# Designing a minibinder for the molybdopterin synthase sulfur carrier subunit

The target is the bacterial molybdopterin synthase sulfur carrier subunit.

Target sequence: MEIRVEFFGIPRQRAGQSAAAISLTAPATLATLLGELGQQFPGLEGECIERGALRPGYLASIDGDRFVSDPSEIIADGNSVLILSAEAGG

Starting binder: MSEEELIQQTAQIGVNLLDPGQKPPLTALRTIKNFIKSVDPNFPITEEFKQKLWEAMKEKARKMSEPLFQVVKSEEFKKLLEEVLSQ

Folding the sequences together gives this model.
């Protein structure tokens, strides 16, 4: 399965790009996606992501339709995941 | 959460979704609306609320960068924000 990820604010700066296509084995969870993001974009680790979880001050949204925080939340094929700053910064 | 806290949180998230000097994507504006609904699915998005939200976004954008402030203060942005929030 393939997930489009869009980065905003500090996550974009740390990833070095505005978006990425991430290949995952279904079924995929938020934790699996964030873990893969930390591996492919080391700049995210330590600031935005820590061991498959978002650090305080960052949010994830599925397709811009809902905000998710549960590490076991299922991410469907064709979803976009927005990774964004919730606080001032950047 | 109070209405003022919602306005301030939504405004900060909103400006964090925008790029300085670039046109805002529709997904960014829909994300703002959906954040409001995630806090309270039945929250009444009135004309007064939209105006207060826009003012708060301008304030936060001004503190972040001048190019971003120019995008947010534009009539084009205001109309698009109001349109998305009205859907």
């Amino acid at each position: 399965m393939e997930i489009r990820v869009e980065f905003f604010g500090i996550p974009r700066q740390r990833a070095g790009q505005s978006a990425a296509a991430i290949s995952l084995t279904a079924p995929a969870t938020l934790a699996t996606l964030l873990g893969e993001l930390g591996q492919q974009f080391p700049g995210l680790e330590g600031e935005c992501i820590e061991r498959g979880a978002l650090r305080p001050g960052y949010l994830a949204s599925i397709d811009g339709d809902r905000f998710v925080s549960d590490p076991s939340e299922i991410i469907a094929d064709g979803n976009s995941v927005l990774i964004l700053s919730a606080e001032a910064g950047g | 959460m109070s209405e003022e806290e919602l306005i301030q949180q939504t405004a900060q998230i909103g400006v964090n979704l925008l790029d300085p000097g670039q046109k805002p994507p529709l997904t960014a504006l829909r994300t703002i609306k959906n954040f409001i609904k995630s806090v309270d699915p039945n929250f009444p998005i009135t004309e007064e609320f939209k105006q207060k939200l826009w003012e708060a976004m301008k304030e936060k954008a001004r503190k972040m960068s001048e190019p971003l402030f120019q995008v947010v203060k534009s009539e084009e942005f205001k109309k698009l924000l109001e349109e998305v929030l009205s859907q």

All structures and binding effects here are model predictions, and experiments might show something different.

## 1. Q12H+L17H

Problem: In the binder's first helix, Q12 rests against target E87 and A88, and L17 against target F8 and L84. How does Q12H+L17H compare with its parent, the starting design?

Solution: It is predicted to fall far short, and the model cannot place it reliably on the target. A polar histidine may be a poor replacement for leucine beside hydrophobic F8 and L84, but the two substitutions cannot be judged separately. The parent stays.

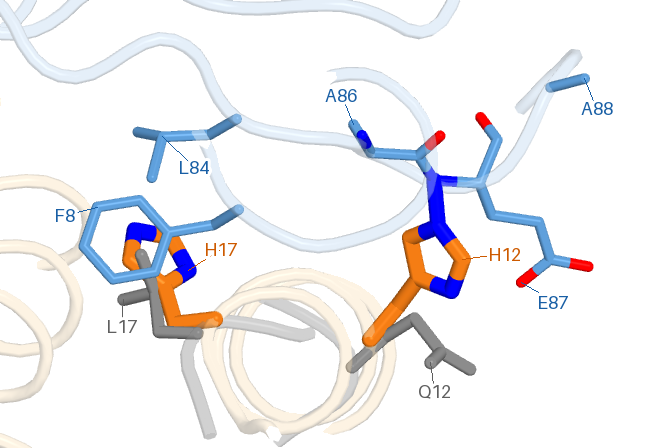
Binder substitutions Q12H+L17H near target F8, L84 and A86 to A88, with old side chains in gray, new ones in orange and target residues in blue. The close-ups each come from a single predicted structure, whose polar contacts are dashed; the description keeps to bonds found in a majority of the models.

## 2. Q9M+T31I

Problem: Binder Q9, in helix 1, has no lasting contact with the target, while T31, in helix 2, lies against target G64 and F67. Is Q9M+T31I worth synthesizing for tighter binding?

Solution: Yes, likely so: predicted binding improves greatly. Binder M9 reaches target L59 and A86, and I31 keeps the threonine's partners. Binder Q12, N16 and Q22 also pick up target A86, G90 and F8, respectively. Both substitutions put hydrocarbon in place of a polar group, which plausibly suits this nonpolar surface, though either could account for the gain. This mutant becomes the parent.

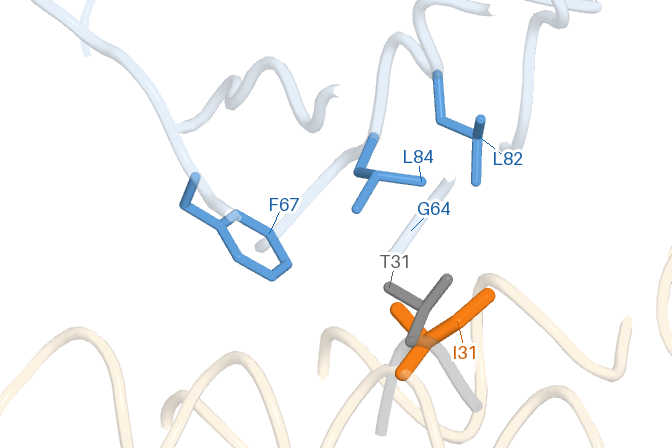
Binder substitution T31I with target G64, F67, L82 and L84.

## 3. E5L

Problem: Binder E5, early in helix 1, makes no consistent target contact. Does E5L sacrifice binding strength?

Solution: Yes, predicted strength drops. The leucine finds no partner either. Binder I31 gains target L82, but binder M9 loses target A86, and binder Q22 loses target F8 and R12. Any effect is probably indirect, and E5 is kept.

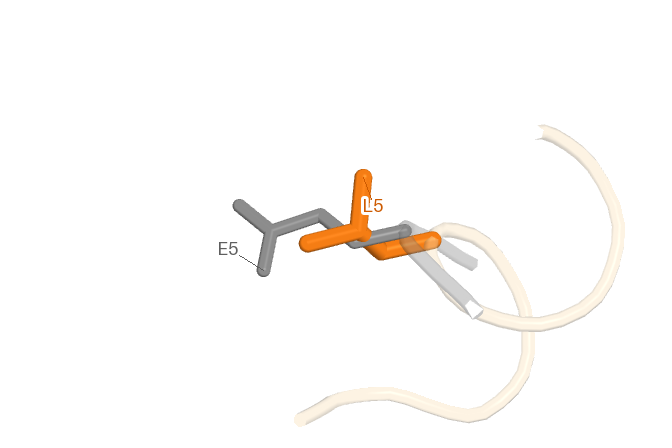
Binder substitution E5L, with no target residue close enough to draw.

## 4. N16Y+I31V

Problem: Binder N16, in helix 1, hydrogen bonds to the backbone of target S85 and E87 and touches G90. Binder I31 meets target G64 and F67. Does N16Y+I31V gain or lose affinity?

Solution: It loses predicted affinity. Y16 lies against target G9 and S85 without the hydrogen bonds, and the shorter V31 no longer reaches target F67. In the binder's loop, Q22 loses target F8 and R12, and K23 loses its salt bridge to target E6. Either substitution could be responsible, and neither is kept.

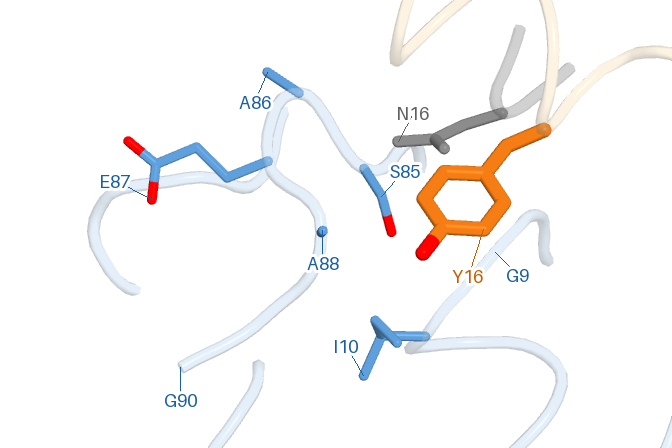
Binder substitution N16Y with target G9, I10, S85 to A88 and G90.

## 5. F69L

Problem: Binder F69 sits in helix 4 and does not engage the target. How does F69L compare with the parent?

Solution: Its predicted affinity falls far below the parent's. L69 also stays off the target. Binder N16 and I31 each add a contact, but binder Q22 and K23 lose their hold on target F8, R12 and E6. The larger ring may support the binder's own fold, although the contacts do not establish this. F69 stays.

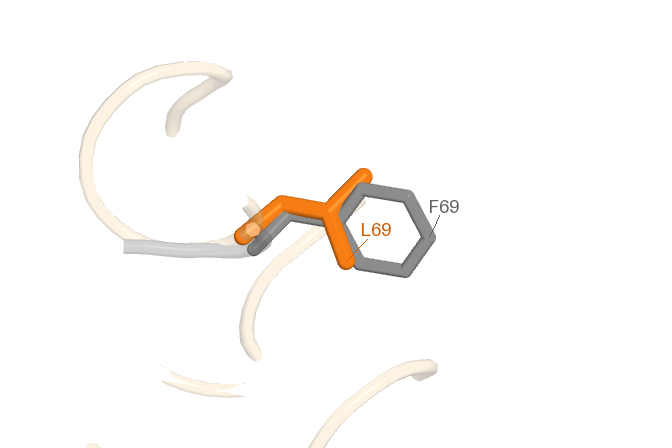
Binder substitution F69L, with no target residue near enough to show.

## 6. I13Y

Problem: Binder I13, in helix 1, nestles against target L59 and A86. Is I13Y worth making for tighter binding?

Solution: No, it is predicted to bind much worse, and no trustworthy bound arrangement emerges. Tyrosine's long ring and hydroxyl probably fit badly in a spot suited to a compact hydrophobic side chain. The parent is unchanged.

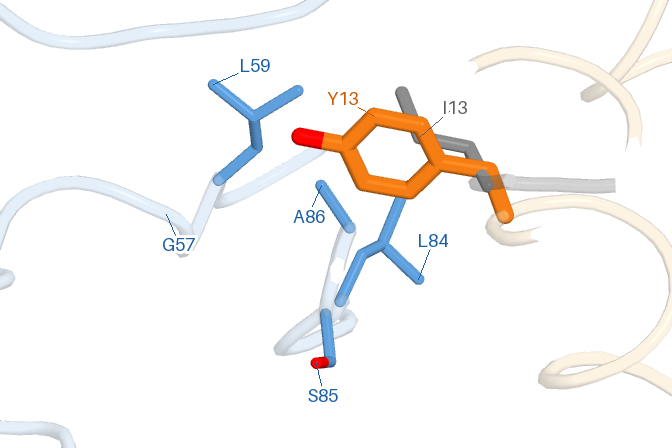
Binder substitution I13Y with target G57, L59 and L84 to A86.

## 7. N16L

Problem: Binder N16 hydrogen bonds to the target backbone at S85 and E87 and touches G90. Does N16L cost binding strength?

Solution: No, predicted strength is about the same. L16 trades the hydrogen bonds for contact with target F8 and G9. Binder M9 gains target A88, while binder Q12 lets go of target A86 to A88. Nonpolar packing seems to make up for the losses. With no clear gain, N16 stays.

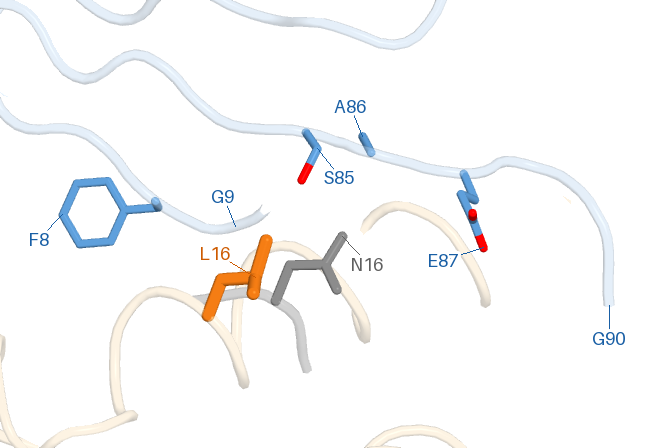
Binder substitution N16L with target F8, G9, S85 to E87 and G90.

## 8. K23E+S38D

Problem: Binder K23, in the loop after helix 1, forms a salt bridge with target E6 and leans on F8. Binder S38, in helix 2, touches target F67. Does K23E+S38D gain or lose affinity?

Solution: Neither; predicted affinity is roughly conserved. E23 still touches target F8 but brings a negative charge near E6, and D38 keeps target F67. Binder L17 loses target L84, and binder Q22 loses target F8. The salt bridge appears dispensable, unless D38 compensates for it. The parent is retained.

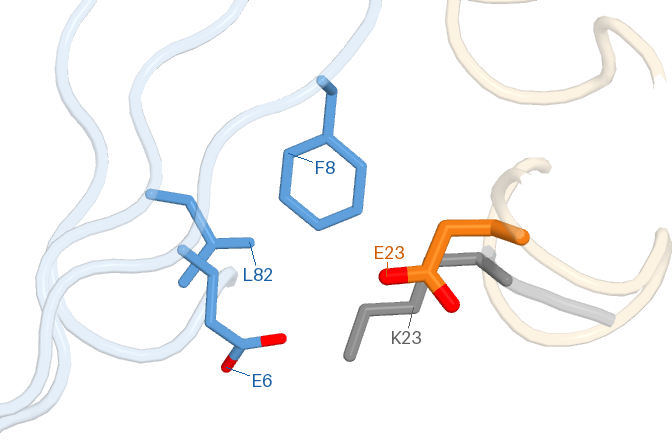
Binder substitution K23E with target E6, F8 and L82.

## 9. N16Q+F35V

Problem: Binder N16 bonds to the backbone of target S85 and E87, and binder F35, in helix 2, covers target L59 and F67. How does N16Q+F35V measure up to the parent?

Solution: It is predicted to be far weaker, with no dependable placement on the target. Valine may leave a gap where the ring lay, and the longer glutamine may misplace its amide. Position 16 tolerates leucine, which casts some suspicion on F35V without isolating it. Both substitutions are dropped.

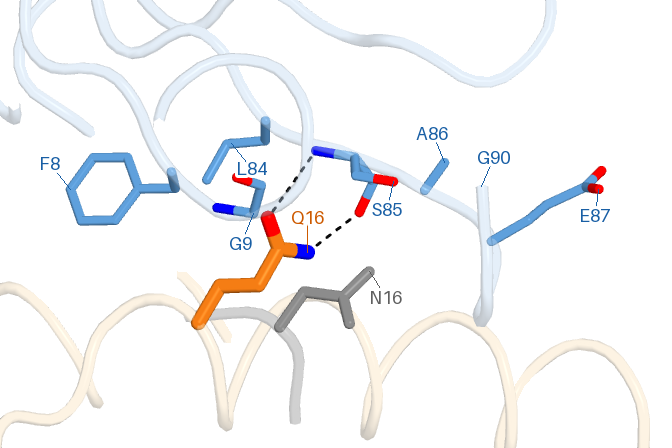
Binder substitution N16Q with target F8, G9, L84 to E87 and G90.

## 10. I31V

Problem: Binder I31 sits against target G64 and F67. Is I31V alone worth synthesizing?

Solution: No, predicted binding is much worse. V31 keeps both partners, and binder R30 gains a hydrogen bond to the backbone of target D63 and a salt bridge with D65. However, binder M9 and Q12 lose target A86, and binder Q22 loses target F8. Isoleucine's extra carbon may help seat the whole binder, which would also fit the decline of N16Y+I31V. I31 stays.

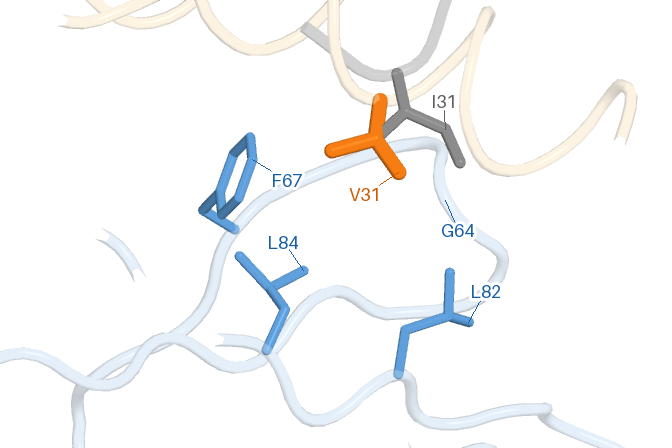
Binder substitution I31V with target G64, F67, L82 and L84.

## 11. R30E

Problem: Binder R30, in helix 2, has no stable target partner in the parent. Does R30E sacrifice binding strength?

Solution: No, predicted strength improves. E30 has no partner either. Binder Q22 gains a hydrogen bond to target R12, while binder N16 gains target G9 and gives up G90 and its bond to E87. These shifts do not clearly explain the benefit of reversing the charge. This mutant becomes the parent.

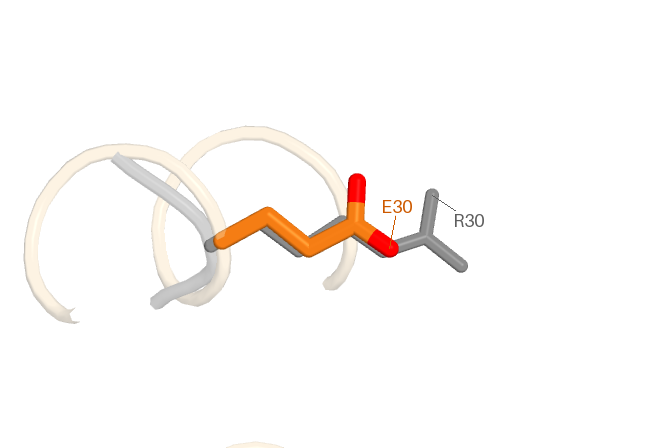
Binder substitution R30E, with no target residue within drawing range.

## 12. K23L

Problem: Binder K23 pairs with target E6 and rests on F8. Does K23L gain or lose affinity?

Solution: It is predicted to lose affinity. L23 keeps target F8, but the salt bridge disappears, as does the hydrogen bond from binder Q22 to target R12. Since K23E+S38D is tolerated in the earlier parent, the missing salt bridge is an incomplete explanation. This loop position may simply prefer a long polar side chain. K23 is kept.

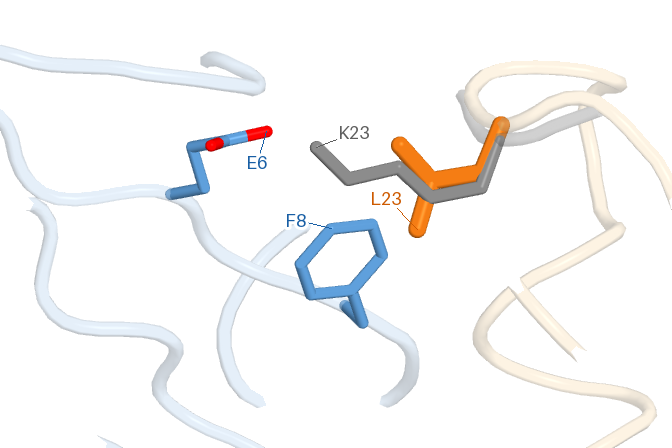
Binder substitution K23L with target E6 and F8.

## 13. Q12H+L17F

Problem: Binder Q12 runs along target A86 to A88, and binder L17 contacts target F8 and L84. How does Q12H+L17F compare with the parent?

Solution: It falls far short in predicted affinity. H12 touches only target E87, hydrogen bonding to its backbone, and F17 meets target F8 and L82. Binder I13 moves from target L59 and A86 to L84, and binder N16 loses target G9, suggesting that helix 1 is displaced. Both mutants that change L17 also carry Q12H, so neither position can be singled out. The parent stays.

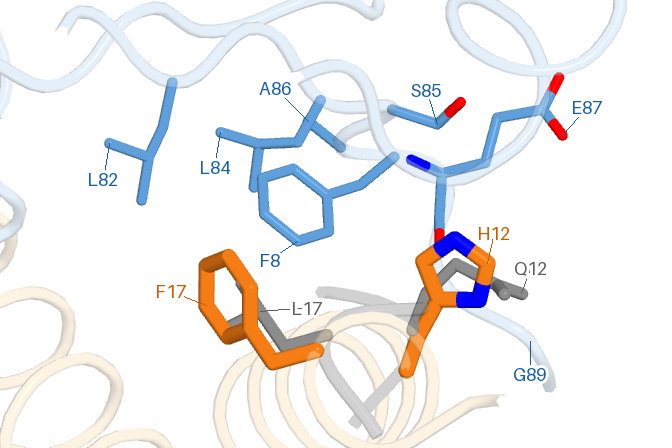
Binder substitutions Q12H+L17F with target F8, L82, L84 to E87 and G89.

## 14. P20R

Problem: Binder P20, in the loop after helix 1, only grazes target R12. Is P20R worth making for tighter binding?

Solution: Yes, it is predicted to bind better. Binder R20 lies against target R12 despite their like charges. Binder D19 loses its salt bridge to that arginine, while binder Q22 gains a hydrogen bond to the backbone of target S18. Arginines can stack, and removing proline may let the loop settle differently; either might outweigh the repulsion. This mutant becomes the parent.

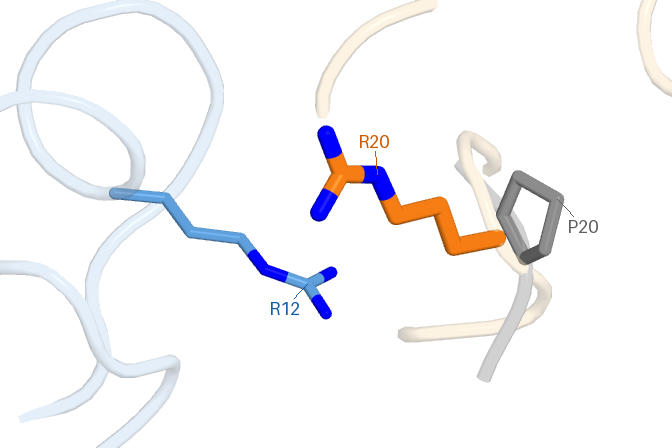
Binder substitution P20R with target R12.

## 15. M9G

Problem: Binder M9 now contacts target A86. Does M9G give up binding strength?

Solution: No, predicted strength is essentially preserved, although the glycine only brushes target A86. The methionine seems to contribute little in this parent, hinting that T31I matters more in Q9M+T31I. M9 is retained.

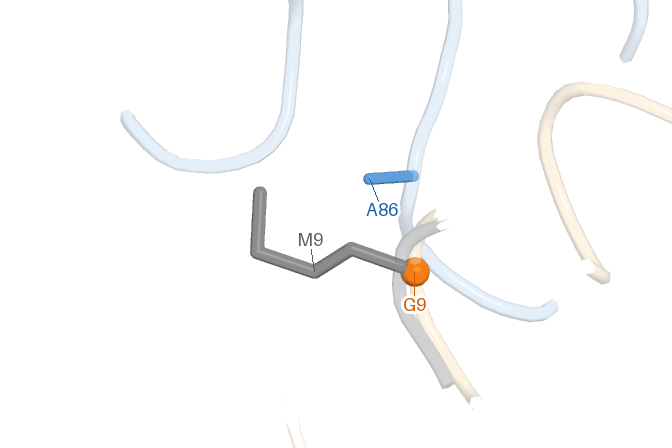
Binder substitution M9G with target A86.

## 16. F35W

Problem: Binder F35 lies over target L59 and F67. Does F35W gain or lose affinity?

Solution: Neither; predicted affinity stays about level. W35 touches the same residues, so the site appears to accept a larger aromatic ring without rewarding it. F35 stays.

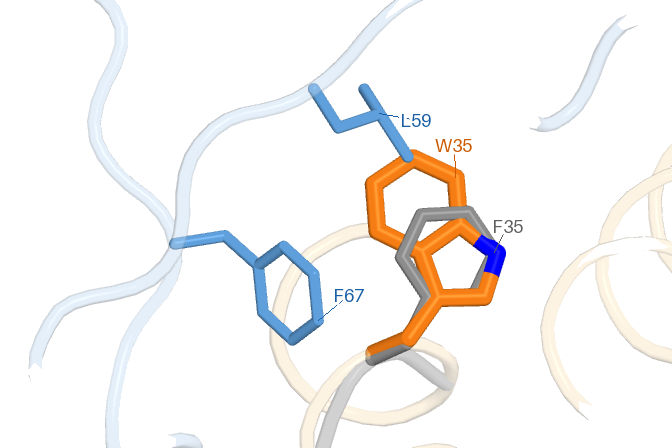
Binder substitution F35W with target L59 and F67.

## What the predictions favor

The best design carries Q9M+P20R+R30E+T31I. It has a confidently modelled interface and is predicted to bind far better than the starting design.

Final binder: MSEEELIQMTAQIGVNLLDRGQKPPLTALEIIKNFIKSVDPNFPITEEFKQKLWEAMKEKARKMSEPLFQVVKSEEFKKLLEEVLSQ

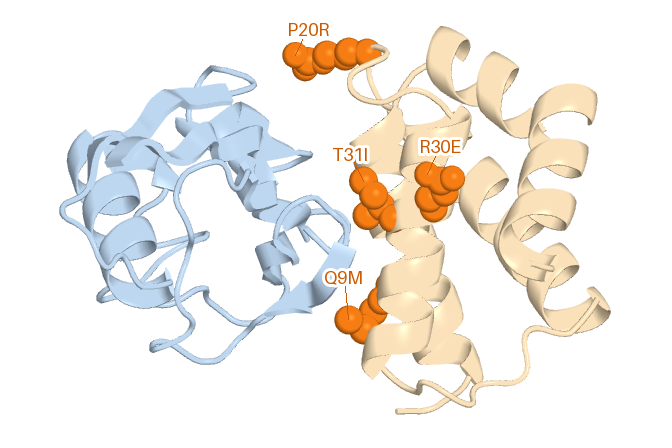
The final complex, with the target in pale blue, the binder in pale orange and side chains that differ from the start as orange spheres.

The predictions favor well-fitted hydrophobic side chains over the target's strands. Binder I13 covers target L59 and A86, L17 covers F8 and L84, and I31 covers G64 and F67. Binder position 35 takes phenylalanine or tryptophan against target L59 and F67.

Polar residues line this core. Binder Q12 follows target A86 to A88, while N16 and N34 bond to the target backbone at S85 and G64, though leucine also serves at 16. In the binder's loop, the models favor arginine at 20 against target R12, with Q22 bonding to target F7, R12 and S18, and K23 beside target E6 and F8. Binder position 9 seems undemanding.

The predictions argue against tyrosine at binder position 13, valine at 31 and leucine at 23, and against the pairs Q12H+L17H, Q12H+L17F and N16Q+F35V. Binder positions away from direct contact matter too: the models prefer glutamate to leucine at 5, glutamate to arginine at 30 and phenylalanine to leucine at 69.